# Side-chain changes in a minibinder against a halobacterial output domain-containing protein

The binder covered a largely acidic surface of its target, a halobacterial output domain-containing protein. There, a helix presenting aspartates and a tyrosine accompanied a loop that offered a phenylalanine and accessible backbone groups.

Target sequence: MDGDALAGIVALFGGLTRAELSTAVREHAGRHGDGTEHPDDAIDAAQDAYELLAVAHDGTTVLVPGPTAFPEPPAGAEDLPHILADTERRTVPAAARADAVRQRLTAAAADADPGSEHACRLVDVTYDAEAWVAVDLSGVRNTLTDHTGGPSEDA

Starting 87-residue minibinder: GKRILNLVDKKGNVVKTITIDVSKAILEFKDGVLTAEVVDEETGEKYTIRVYPTKKVVVAKEGPGKYYVQFKSEEEYERFRKALEEL

All structures and effects on binding were computed rather than measured, and reflect a structure prediction model's assessment of the interface.

Initially, binder Val33, Arg50, Tyr52, Pro53, Thr54 and Lys56 met the target helix between Asp124 and Ala131, while binder Lys10, Lys66 and Tyr68 gathered around target Phe70. Each design was made from, and compared with, the best one so far, called the template.

## Design 1: Y68W

Binder Tyr68, on strand 7, rested against target Phe70. Replacing it with tryptophan left predicted affinity essentially unchanged, and the template was retained. Trp68 touched the same phenylalanine, so the larger ring apparently added nothing useful.

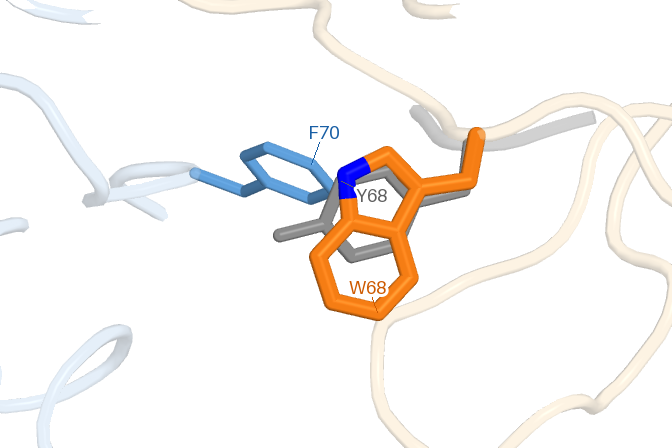
Y68W beside target Phe70, with the old side chain in gray, the new one in orange and the target in blue. Each close-up shows one of several predicted models, with close polar atoms joined by dashes; the discussion ignores those that don't recur across predictions.

## Design 2: G65K

Binder Gly65, also on strand 7, had no stable target contact. Lysine there was computed to be favorable, and this design became the template. Lys65 formed a salt bridge with target Glu72, probably helping by reaching a carboxylate that glycine could not engage.

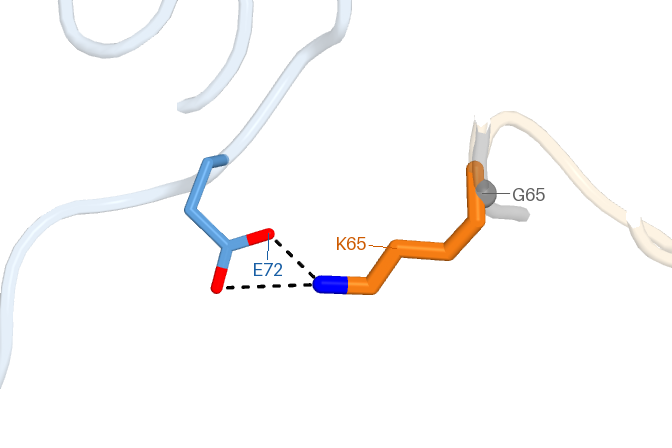
G65K with target Glu72.

## Design 3: K10R/P64E/K65E

Lys10, in a binder loop, lay against target Asp4 and Phe70, formed salt bridges with Asp4 and Glu51, and hydrogen-bonded to the Thr68 backbone. Binder Pro64 touched target Pro71, and Lys65 paired with target Glu72.

Predicted affinity fell sharply, and the changes were discarded. The binder could not be placed reliably, leaving its new contacts unknown. The glutamates may have been repelled near Glu72, and arginine's broad guanidinium may have fitted the Lys10 site poorly.

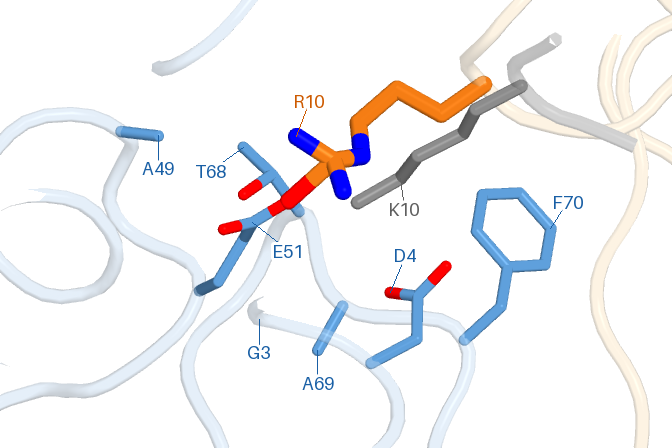
K10R among target Asp4, Glu51, Thr68 and Phe70.

## Design 4: I4T/K66L/Y68E

Binder Ile4, on strand 1, made no lasting contact. Lys66, on strand 7, hydrogen-bonded to the backbone of target Pro67 and Ala69 and, like Tyr68, leaned on target Phe70. The combination was expected to reduce affinity and was not kept.

Leu66 and Glu68 only grazed the target loop. Binder Lys65 left Glu72 for target Asp128, Thr68 and Phe70, and Lys56 lost its packing against target Asp124. Leucine's side chain cannot donate hydrogen bonds and glutamate is a poor partner for a phenyl ring, so either could have contributed.

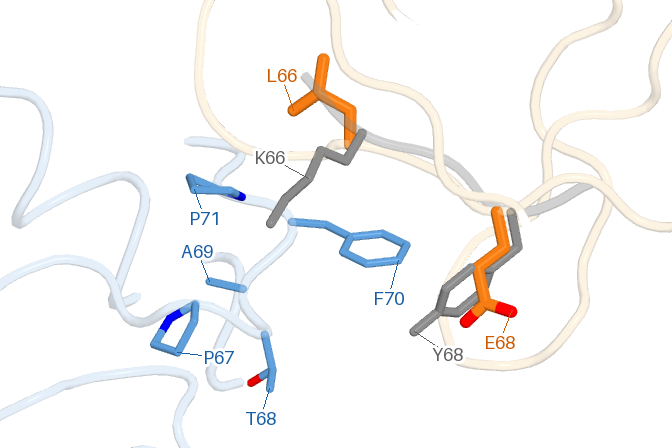
K66L/Y68E along the target loop from Pro67 to Pro71.

## Design 5: K11H

Lys11, in a binder loop, only brushed target Asp2 in the template. Histidine was computed to be neutral and was not adopted. His11 touched Asp2 just as lightly, suggesting that this contact contributed little.

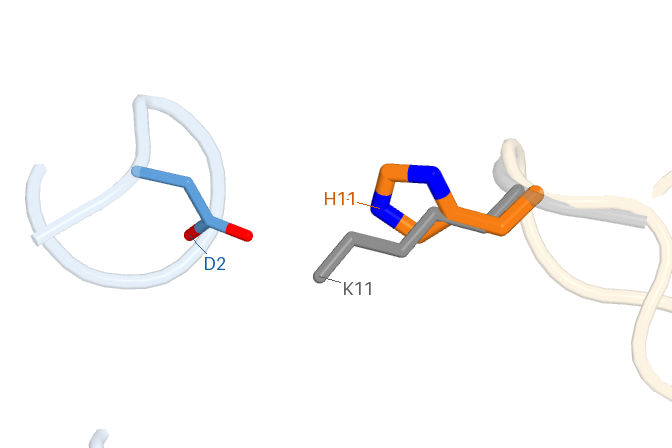
K11H near target Asp2.

## Design 6: K10R/V58R/K66I

Binder Lys10 bridged target Asp4 and Glu51, Val58 on strand 6 skimmed target Asp128, and Lys66 held the target loop's backbone. These changes were computed to be strongly unfavorable, so the template stood. No dependable binding mode emerged. Replacing both lysines plausibly disrupted their hydrogen bonds, although an effect of Arg58 could not be excluded.

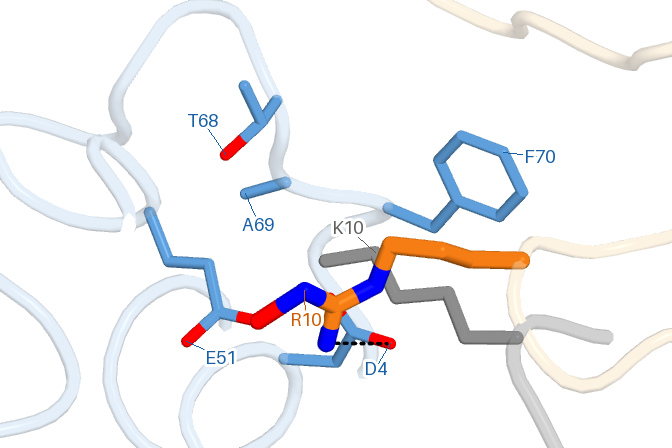
K10R with target Asp4, Glu51 and Thr68 to Phe70.

## Design 7: K11R/T54D/K66W

Binder Lys11 lightly touched target Asp2, the loop residue Thr54 hydrogen-bonded to target Asp124, and Lys66 engaged target Pro67, Ala69 and Phe70. A large fall in predicted affinity followed, and the design was dropped. Its placement on the target was uncertain. Asp54 may have repelled Asp124, while a bulky tryptophan probably could not reproduce lysine's bonds to the backbone.

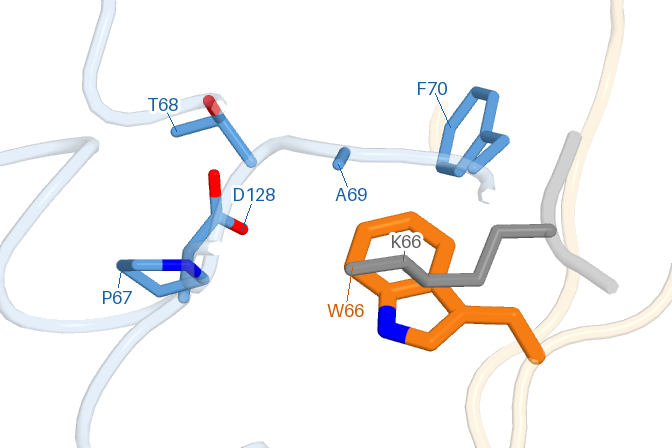
K66W with target Pro67 to Phe70 and Asp128.

## Design 8: Y68L

Binder Tyr68 still lay against target Phe70. Leucine was expected to enhance affinity and joined Lys65 in the template. Leu68 kept the Phe70 contact, although binder Lys56 no longer packed against target Asp124. Since tryptophan had offered no gain, a compact aliphatic group may have fitted here better than either aromatic ring.

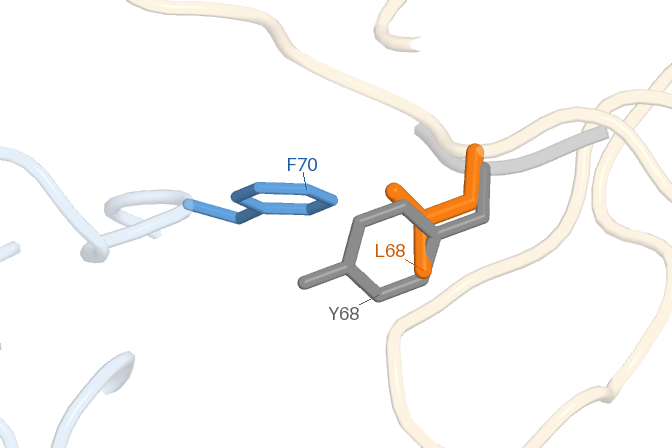
Y68L beside target Phe70.

## Design 9: V33I/R50E/K66I

Binder Val33 on strand 4 contacted target Tyr127, Arg50 on strand 5 contacted target Ala131, and Lys66 bonded to the target loop. Predicted affinity dropped steeply, and none of the changes was kept. The modelled complex was too uncertain to assign contacts. Possible causes included losing the Lys66 amine, crowding Tyr127 and reversing a charge beside an acidic helix.

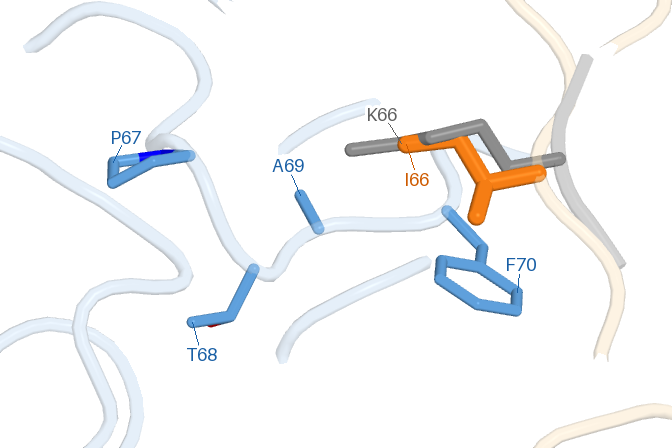
K66I, overlaid on the template's pose, with target Pro67 to Phe70.

## Design 10: V8A

Binder Val8, on strand 1, had no persistent target partner. Shortening it made no appreciable difference to predicted affinity, and valine stayed. Ala8 also lacked a partner, consistent with a position outside the interface.

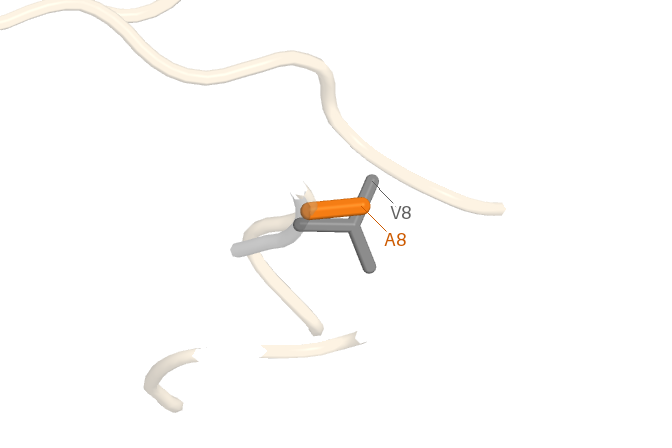
V8A, with no target residue close enough to draw.

## Design 11: K55G/A60D/P64I

Binder Lys55 and Ala60, on strand 6, made no stable contacts, while Pro64 on strand 7 now only grazed target Pro71. Predicted affinity rose, and all three changes entered the template. None of the new residues engaged the target consistently, but binder Lys56 regained its packing against target Asp124. A local backbone adjustment might have been responsible, though no single change could be credited.

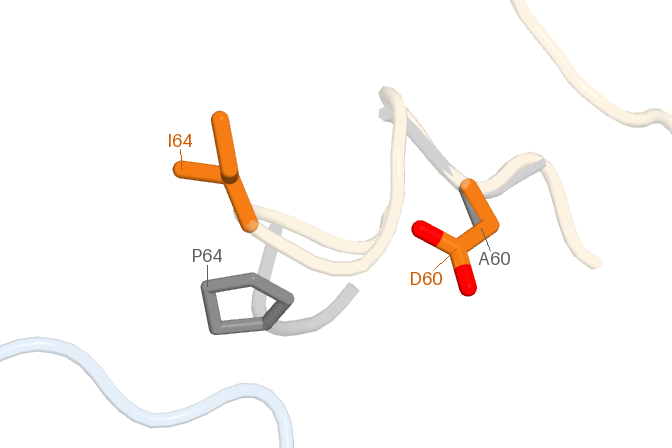
A60D/P64I, with no target residue near enough to show.

## Design 12: L87Q

Leu87, at the binder's C-terminus, had no lasting contact with the target. Glutamine was expected to leave affinity about level, so the template was unchanged. Gln87 likewise found no partner, which probably explained the indifference.

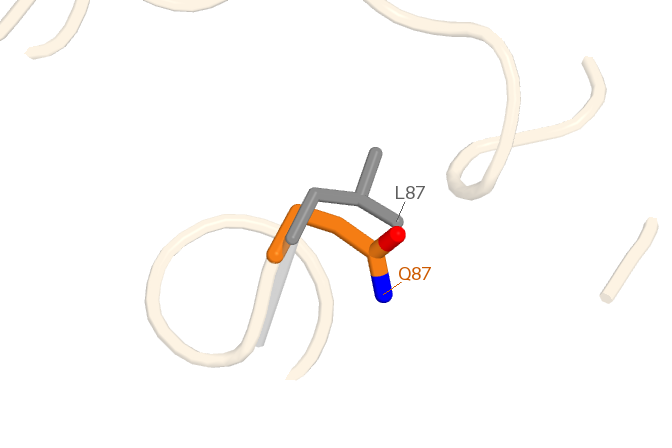
L87Q, with no target residue within drawing range.

## Design 13: L34I/P53K/L87Q

Binder Pro53, in a loop, rested on target Tyr127, whereas Leu34 on strand 4 and Leu87 had no regular contacts. The set was computed to be favorable and became the template.

Lys53 only brushed Tyr127, and Ile34 and Gln87 stayed out of the interface, so the contacts did not explain the gain. Because L87Q alone had been neutral, altered internal packing at position 34 or extra positive charge at position 53 seemed likelier contributors.

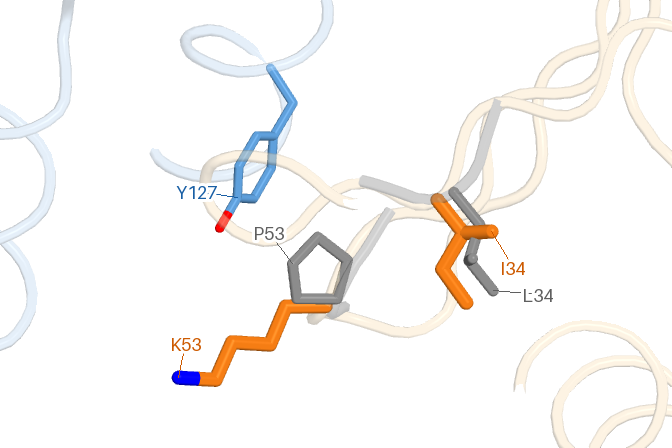
L34I/P53K with target Tyr127.

## Design 14: K65R/K66L/Y67R

On binder strand 7, Lys65 paired with target Glu72, Lys66 bonded to target Pro67 and Ala69, and Tyr67 skimmed target Phe70. Changing all three was expected to reduce affinity greatly, and the design was set aside.

Arg65 formed a salt bridge with target Asp128 instead of Glu72, touched Phe70 and hydrogen-bonded to the Pro67 and Asp128 backbones. Leu66 and Arg67 made only glancing contacts, and binder Thr54 lost its contact with target Val123. The new bonds apparently could not replace the original arrangement.

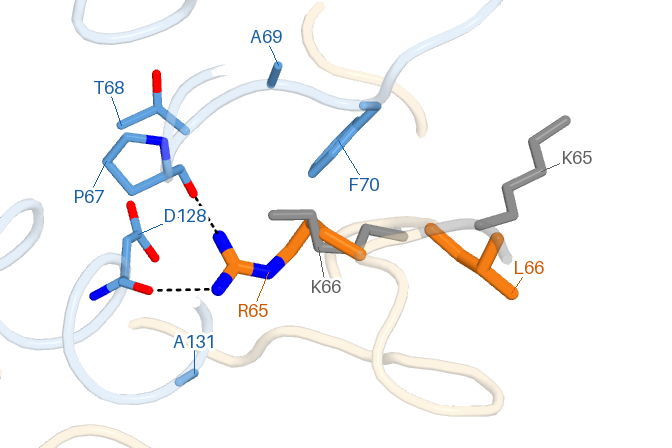
K65R/K66L with target Pro67 to Phe70, Asp128 and Ala131, the template being overlaid on the new pose.

## Design 15: K10E/K66R/Y67R

Binder Lys10 paired with target Asp4 and Glu51, Lys66 gripped the target loop, and Tyr67 lay at the edge of target Phe70. The result was computed to be highly unfavorable, and the template was retained. No trustworthy complex was obtained. Repulsion between Glu10 and the target's carboxylates was a plausible cause, but could not be separated from the effects of the arginines.

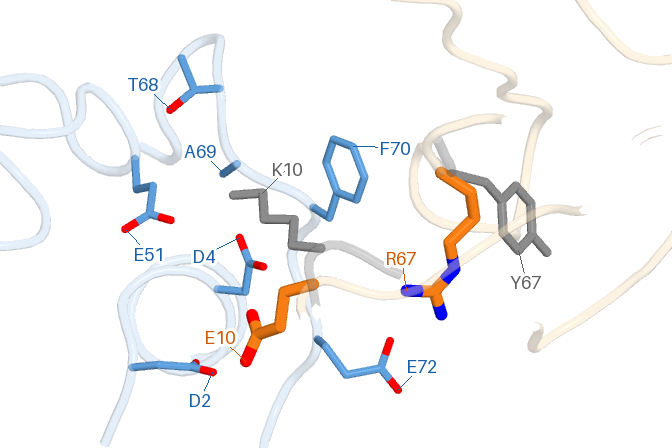
K10E/Y67R, overlaid on the template's pose, with target Asp4, Glu51, Phe70 and Glu72.

## Design 16: Y67T

Binder Tyr67 had only marginal contact with target Phe70. With threonine, predicted affinity fell sharply, so tyrosine was kept. Thr67 still grazed Phe70, but the binder shifted: Lys10 lost its hydrogen bond to the target Thr68 backbone, and Thr54 lost its packing against target Val123 and Asp124. The tyrosine ring may therefore have supported the geometry that aligned these separate contacts.

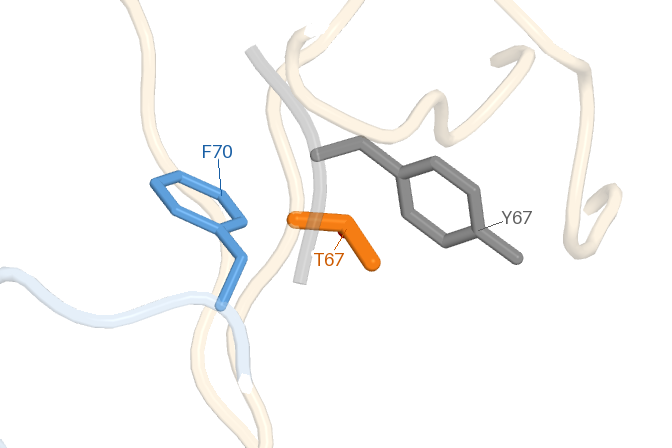
Y67T near target Phe70.

## The final design and the target's preferences

Design 13 was the best overall, carrying L34I/P53K/K55G/A60D/P64I/G65K/Y68L/L87Q. Its interface was predicted with confidence and was computed to be far more favorable than the starting one.

Final sequence: GKRILNLVDKKGNVVKTITIDVSKAILEFKDGVITAEVVDEETGEKYTIRVYKTGKVVVDKEGIKKYLVQFKSEEEYERFRKALEEQ

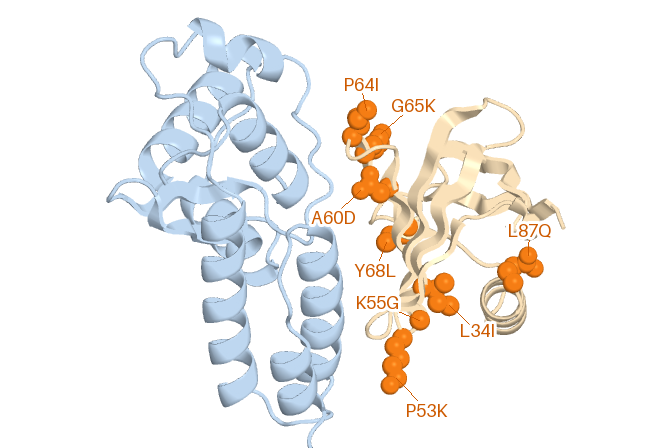
The final complex, with the target in pale blue, the binder in pale orange and side chains that differ from the start as orange spheres.

Around the target loop, the predictions favored three binder lysines: Lys10 for target Asp4, Glu51 and the Thr68 backbone, Lys65 for Glu72, and Lys66 for the Pro67 and Ala69 backbone. They also preferred leucine at binder position 68 against target Phe70, with Tyr67 preserved beside it.

Along the target helix, the favored design kept binder Val33 and aromatic Tyr52 against Tyr127, and Arg50 against Ala131. The hydroxyl-bearing Thr54 and Tyr52 hydrogen-bonded to target Asp124 and Asp128, respectively, and Lys56 formed a salt bridge with Asp128. None of these binder positions was varied alone.

The predictions disfavored every design that replaced Lys10 or Lys66, even with arginine, and every design that put an acidic residue at binder position 10, 50, 54, 65 or 68, although those changes always came with others. They also argued against shrinking Tyr67 to threonine, despite how little of the target it touched.